Biochemist: The target is a Bacillaceae dUTPase, an enzyme that hydrolyses dUTP.

Its sequence is: MNLKKLFETQQVLRERIAYNGPDRFSKLVLALLVELGECANEHRSFKFWSTDQEPRTKKARQPYVDLEDAEFYNPMLEEYVDALHFVLELGIEKDYTPSTLNIWLVSEENITDSFLSVYEAVLEFELYSSPDNYDVLLFRFFELGLFLGFNWEQIEQAYYSKNQINHQRQDQGY

The starting minibinder, 75 residues long, is: MTKREKLRALIIKKIKLQIEGAKVLKENGVDPDKIPFDPPLEDAPFKPTPEMIRLRDELLKTFKQIKEQKKKIRQ

In silico complex, binder last:
Amino acid sequence: MNLKKLFETQQVLRERIAYNGPDRFSKLVLALLVELGECANEHRSFKFWSTDQEPRTKKARQPYVDLEDAEFYNPMLEEYVDALHFVLELGIEKDYTPSTLNIWLVSEENITDSFLSVYEAVLEFELYSSPDNYDVLLFRFFELGLFLGFNWEQIEQAYYSKNQINHQRQDQGY
Amino acid sequence: MTKREKLRALIIKKIKLQIEGAKVLKENGVDPDKIPFDPPLEDAPFKPTPEMIRLRDELLKTFKQIKEQKKKIRQ
């Protein structure tokens, strides 16, 4: 995976937002934890109390007049790339912007444990924001994406589409 | 070393092995992002090198150590 373009693209949006207030790092950590939870809510398999435990991967974008004319998207992928936005922000915040990541996907963890491993990596990075702890966070996050069934092309395309929407929000006064 | 510190060291070791393994696979023309979960390299659709086999064996050992360490912490 080529990460250089992702970090460069994220840096442009960060500069447009131009936040200079307090506690940016802690706010970015909290936002990442929130988006990870929203991604897990779309995956649903942890909801042992529900009869609806299957991932939500196709949804009609509102508004539409007729279903046949509706634009469809993957809400789980959308929440995943919302989280990716904050993963990249955390790297930029600490000036840890590695150019590549390649993953030999060999894992015996179930998906619930994969989500928990990302949460653990986020909190370890918050506690001790070293290059090694960022590398763990980055690896665990992309490992989760592969376990969710995404490939690199899907993640990249969804990220750039969401980034364009975030730029439009800045144009509109967000 | 505390139980948590030992777990963290094992997780870092696992990740370094997965990154090293991905580089070795890529150098041999194998897409590391398409390897199935926990496959025996003997059944892989490519001919594994001795280095790939060593890394796989060390990864599997490290995974087992992590599972064992997590059980100790969660007791």

Where do they meet?

Structural biologist: The binder's two helices and connecting loop lie against a target loop around Trp104 and a helical surface bearing Val136 and Phe139, bordered by acidic residues. All structures and outcomes here come from computed predictions, not measurements.

Biochemist: The first round is P39K, at a loop proline with no steady target contact. Is binding preserved?

Structural biologist: Preserved and improved, the prediction says, so this becomes the parent sequence. Lys39 has no lasting contact either. Elsewhere, binder Ile11 and Ile15 gain target Val136 and Asp135, respectively, while binder Gln18 rearranges its hydrogen bonds and Ala22 leaves target Ile103. Removing proline may let the binder settle differently.

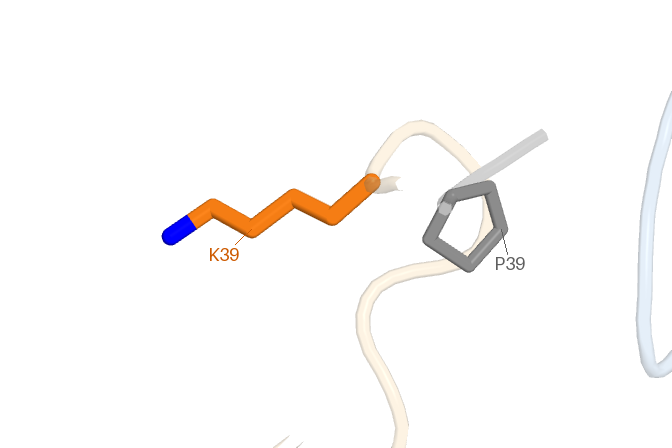
P39K, with the old side chain gray and the new orange; target residues, blue in close-ups, are too distant to appear. The close-ups each come from a single predicted structure, whose polar contacts are dashed; the discussion ignores those that don't recur across predictions.

Biochemist: Loop residue Asp33 hydrogen-bonds to the target's Met1 backbone and Asn102, and touches its Trp152. Is D33R expected to increase affinity?

Structural biologist: No; a large decrease is expected, and the parent stays. The variant cannot be placed reliably. A long, positive side chain may disrupt those hydrogen bonds in this parent.

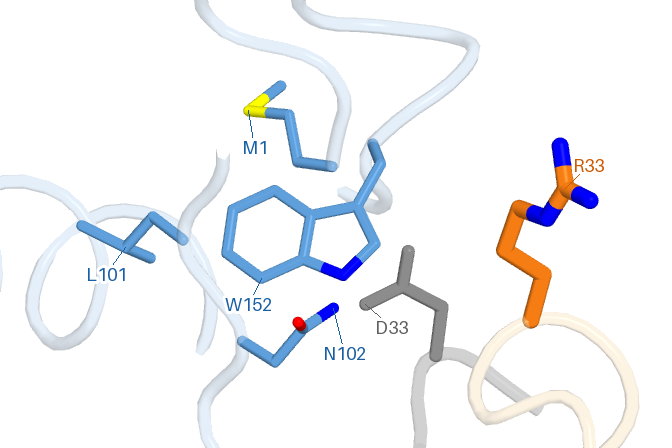
D33R with target Met1, Asn102 and Trp152.

Biochemist: Arg8, on the first helix, forms a salt bridge with target Glu124. Is binding worse or better with R8Q?

Structural biologist: Better, as modelled, and R8Q is kept. Gln8 rests against Glu124 and hydrogen-bonds to target Asn133. The shorter amide probably fits this polar edge better, even though binder Lys70 and Arg74 lose their salt bridges.

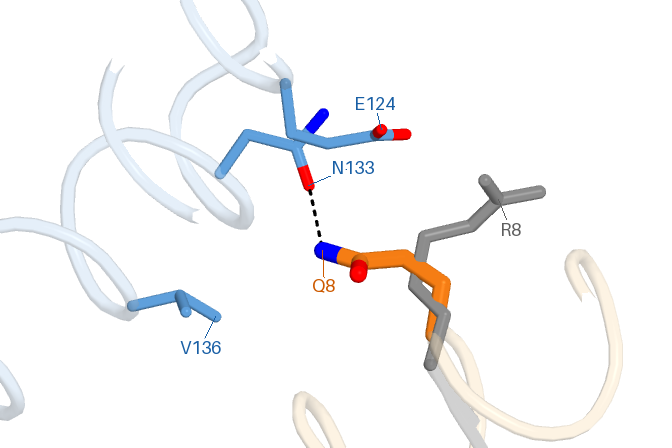
R8Q with target Glu124, Asn133 and Val136.

Biochemist: One turn along, Ile12 touches target Asp132. Could I12F cost the binder some grip?

Structural biologist: No, the predicted grip stays about as before, and Ile12 remains. Phe12 adds target Val136, but binder Gln8 leaves target Glu124, and binder Lys16 loses its salt bridge to Asp132. Gains and losses may cancel.

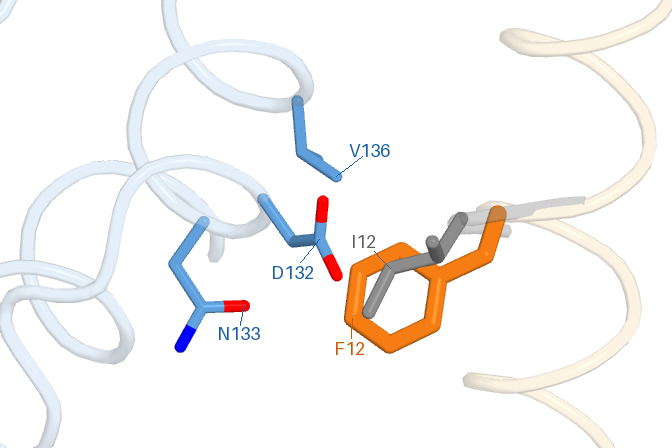
I12F with target Asp132, Asn133 and Val136.

Biochemist: K16N replaces that first-helix lysine paired with target Asp132. Is binding preserved?

Structural biologist: No, predicted binding is greatly reduced, so Lys16 stays. Asn16 finds no steady partner, and binder Gln8 leaves target Glu124. Positive charge may matter near this acidic patch, but I12F loses the same contacts harmlessly, so they don't fully explain the drop.

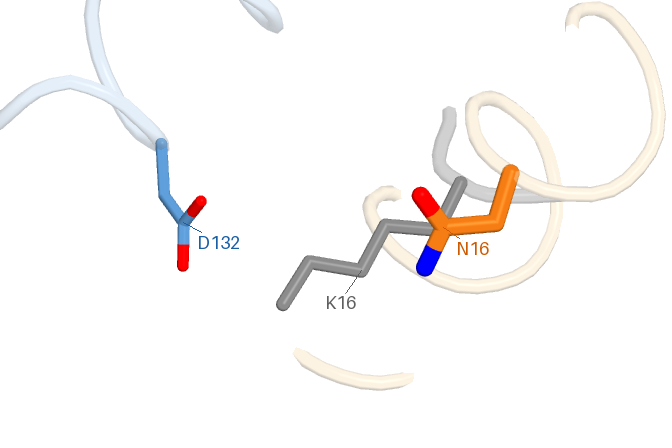
K16N with target Asp132.

Biochemist: Phe37, in the binder's loop, lies against target Val106 and Leu146. Should F37L increase affinity?

Structural biologist: No; little change is expected, and the parent stands. Leu37 keeps Leu146 and trades Val106 for target Trp104. A smaller hydrophobic side chain apparently serves about as well on this nonpolar patch.

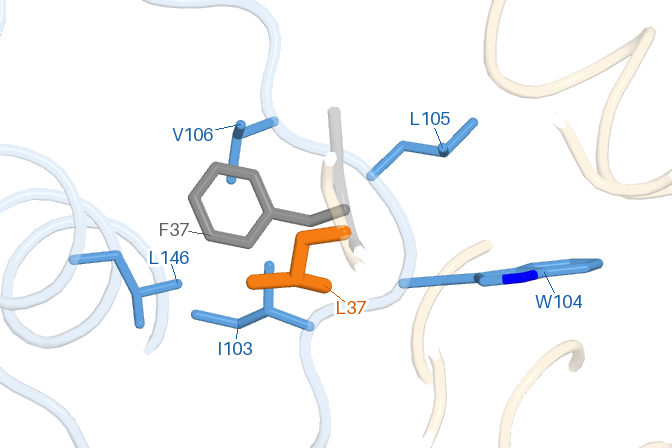
F37L with target Trp104, Val106 and Leu146.

Biochemist: Ala22, on the first helix, sits against target Asn102. Is binding worse or better with A22M?

Structural biologist: Far worse in the prediction, so alanine stays. No dependable arrangement of the complex emerges. Methionine is probably too long for a spot where the helix closely approaches the target's loop.

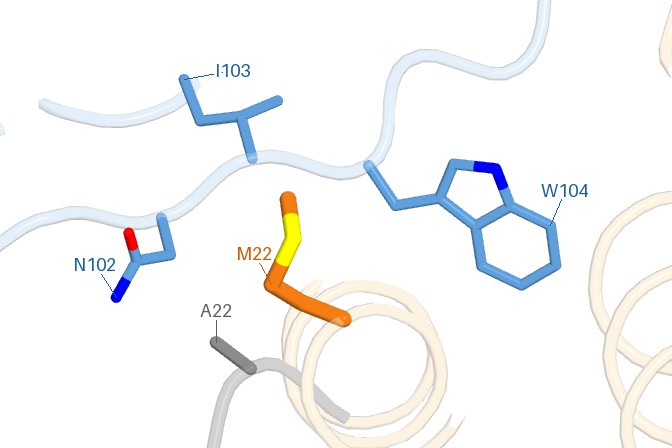
A22M with target Asn102, Ile103 and Trp104.

Biochemist: On the same helix, Gln18 hydrogen-bonds to the target backbone at Trp104 and Leu105 and touches its Phe139. Could Q18K weaken the grip?

Structural biologist: Yes, the modelled grip loosens sharply, and Gln18 stays. The variant's placement is uncertain. An amide both donates and accepts hydrogen bonds, whereas lysine only donates, so it likely matches that backbone poorly.

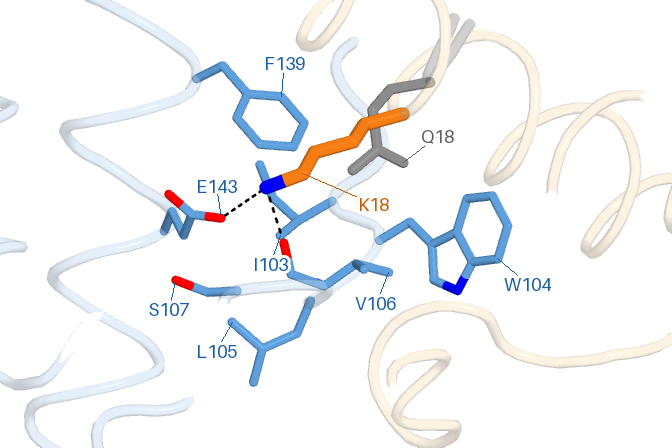
Q18K with target Trp104, Leu105, Phe139 and Glu143.

Biochemist: Ile15, midway along that helix, contacts target Asp135, Val136 and Phe139. Does the I15V variant preserve binding?

Structural biologist: It is predicted to improve it, and I15V joins the parent sequence. Val15 touches the same residues, so the contacts don't explain the gain. Perhaps a smaller branched side chain lets the helix seat more comfortably.

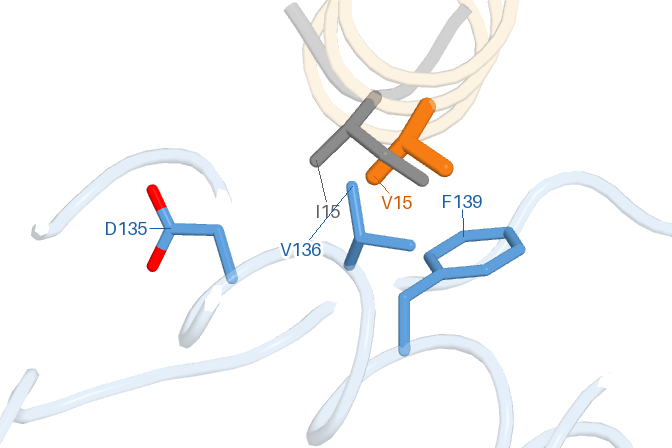
I15V with target Asp135, Val136 and Phe139.

Biochemist: A turn further, Ile19 also leans on target Phe139. Is I19Y expected to raise affinity?

Structural biologist: No; a decrease is expected, so it is dropped. Tyr19 meets target Leu101 instead. The rigid ring may be too bulky to keep the Phe139 contact.

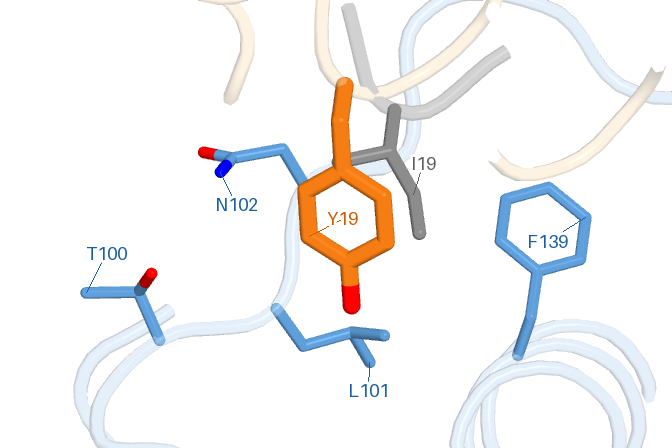
I19Y with target Leu101 and Phe139.

Biochemist: In the current parent, Gln18 hydrogen-bonds to the target's Trp104 backbone and touches its Phe139. Is binding worse or better with Q18L?

Structural biologist: Worse, by prediction, and glutamine stays. Leu18 nestles against target Ile103, Trp104 and Phe139, with a hydrogen bond between its backbone and that of Trp104. Neighbouring contacts shift, including binder Ile19 leaving Phe139. Extra nonpolar contact apparently cannot replace the amide's hydrogen bonding.

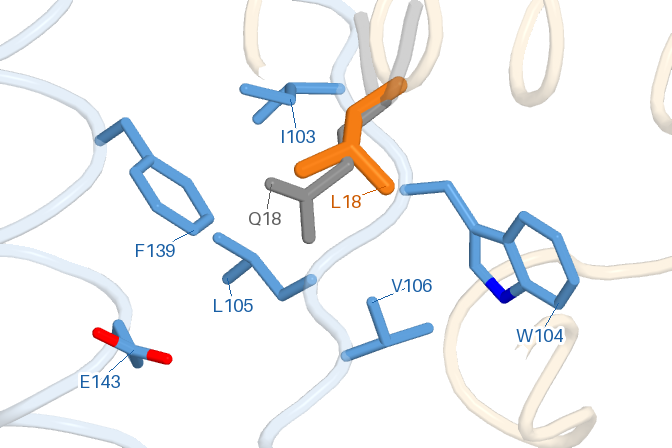
Q18L with target Ile103, Trp104 and Phe139.

Biochemist: Leu25, late in the first helix, rests on target Trp104. Could L25F cost some grip?

Structural biologist: No, the computed grip is much as before, and Leu25 remains. Phe25 also lies on Trp104, and binder Leu59 joins it. Leucine seems to cover that ring adequately already.

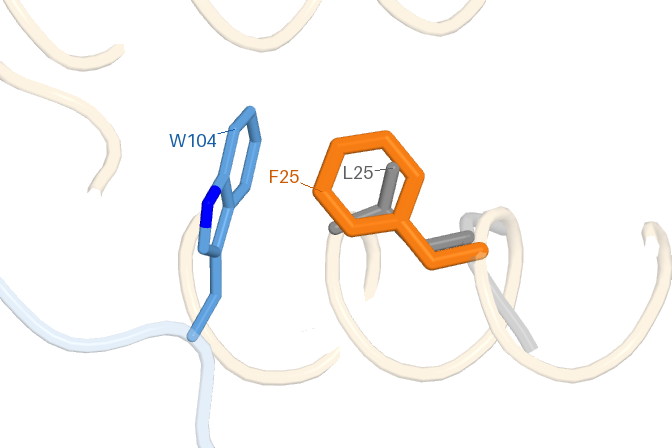
L25F with target Trp104.

Biochemist: I19K puts a charge where the first helix touches target Phe139. Is binding preserved?

Structural biologist: Yes, essentially preserved in the model, though the mutation isn't carried forward. Lys19 keeps Phe139 and forms a salt bridge with target Asp135. Its flexible carbon chain probably substitutes for isoleucine, while the cost of shedding water may offset the new pairing.

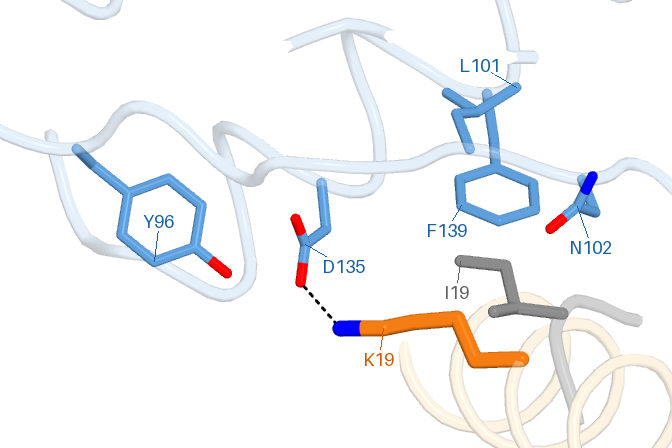
I19K with target Asp135 and Phe139.

Biochemist: In the present parent, loop residue Asp33 only grazes target Trp152. Is D33R expected to increase affinity here?

Structural biologist: No; no real change is expected, so Asp33 stays. Arg33 lies against target Leu146. Unlike in the second round, the aspartate has no modelled hydrogen bonds with the target to lose, which may explain the tolerance.

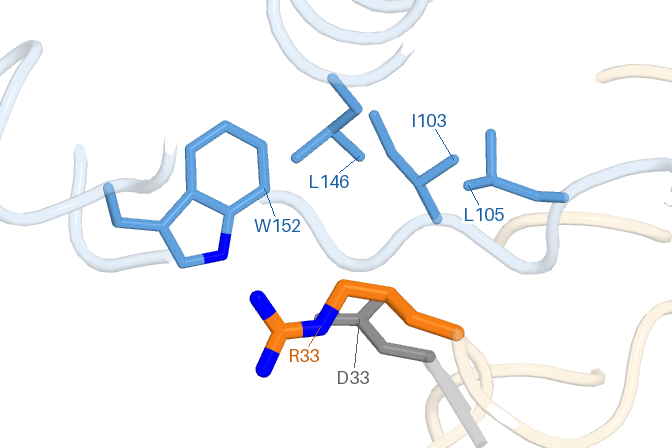
D33R with target Leu146 and Trp152.

Biochemist: Loop residue Phe37 now touches just target Val106. Is binding worse or better with F37W?

Structural biologist: Better, as predicted, and F37W enters the parent sequence. Trp37 spans target Val106, Leu146 and Phe147. Its larger ring likely covers this hydrophobic patch more fully than phenylalanine or leucine can.

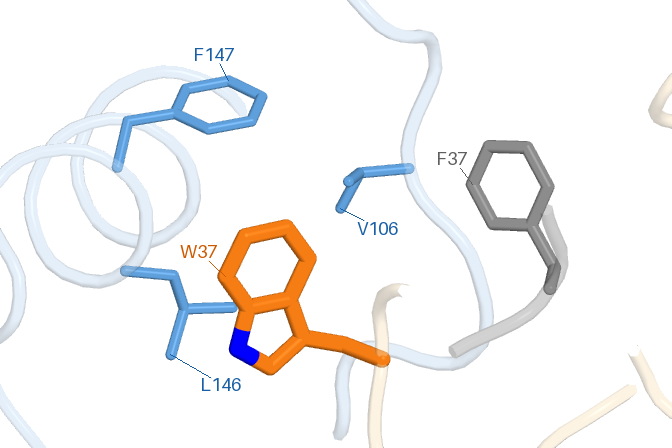
F37W with target Val106, Leu146 and Phe147.

Biochemist: Pro32, in the same loop, sits against target Asn102. Could P32L loosen the binder's hold?

Structural biologist: Yes, the predicted hold loosens greatly, so proline stays. Leu32 only brushes target Asn102 and Ile103. Binder Trp37 loses target Val106, although binder Ile12 gains target Val136. Proline's rigidity may shape this part of the loop for contact.

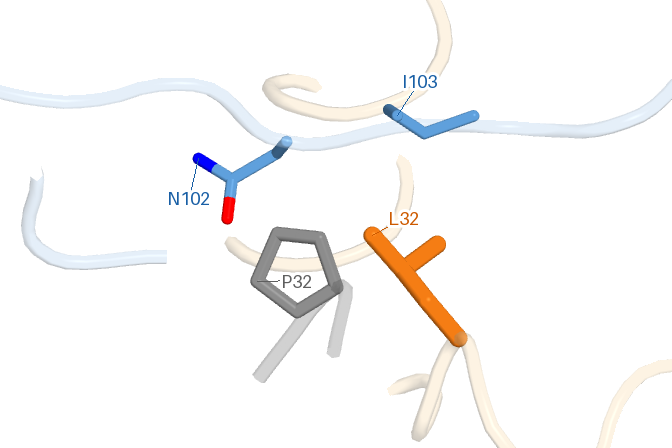
P32L with target Asn102 and Ile103.

Biochemist: Ile11, on the first helix, contacts target Val136. Is binding preserved with I11L?

Structural biologist: Yes, predicted binding is essentially preserved, and the parent is unchanged. Leu11 keeps Val136, and binder Phe63 gains target Leu105. Either isomer seems to supply the nonpolar contact.

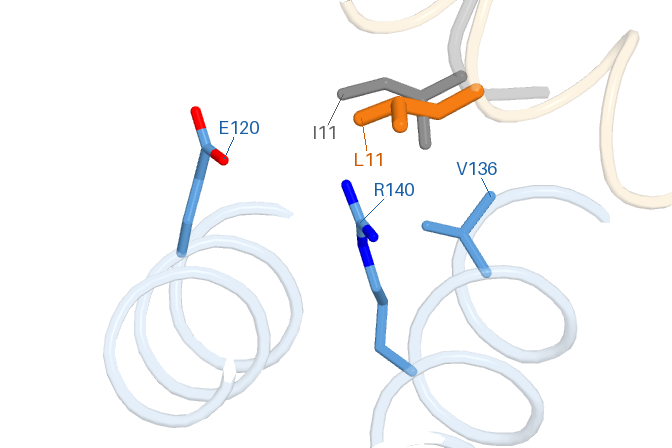
I11L with target Glu120, Val136 and Arg140.

Biochemist: Which design comes out best overall?

Structural biologist: The one carrying R8Q, I15V, F37W and P39K. It is predicted to bind far better than the start, with a confidently modelled interface.

Its sequence is: MTKREKLQALIIKKVKLQIEGAKVLKENGVDPDKIPWDKPLEDAPFKPTPEMIRLRDELLKTFKQIKEQKKKIRQ

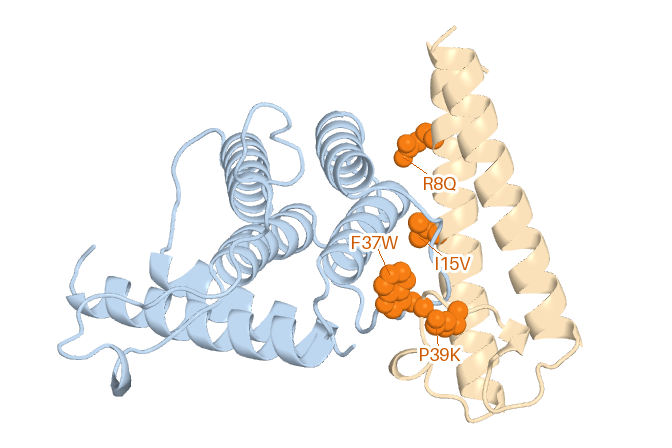
The final complex, with the target pale blue, the binder pale orange and side chains differing from the start as orange spheres.

Biochemist: So what does this target want from a binder?

Structural biologist: The predictions favor compact hydrophobic residues along the first helix, with Ile11, Val15 and Ile19 covering target Val136 and Phe139. Among them, binder Gln18 offers an amide to the backbone of the target's loop. Binder Leu25 and Arg56 cover target Trp104, while the broad ring of binder Trp37 suits the patch around target Leu146. At the polar edge, they favor binder Gln8 beside target Asn133 and binder Lys16 opposite target Asp132.

They argue against methionine at binder position 22, tyrosine at 19, lysine or leucine at 18, and asparagine at 16. The binder's loop needs judging residue by residue: proline is favored over leucine at 32, lysine over proline at 39, and arginine at 33 is best avoided where the aspartate hydrogen-bonds to the target.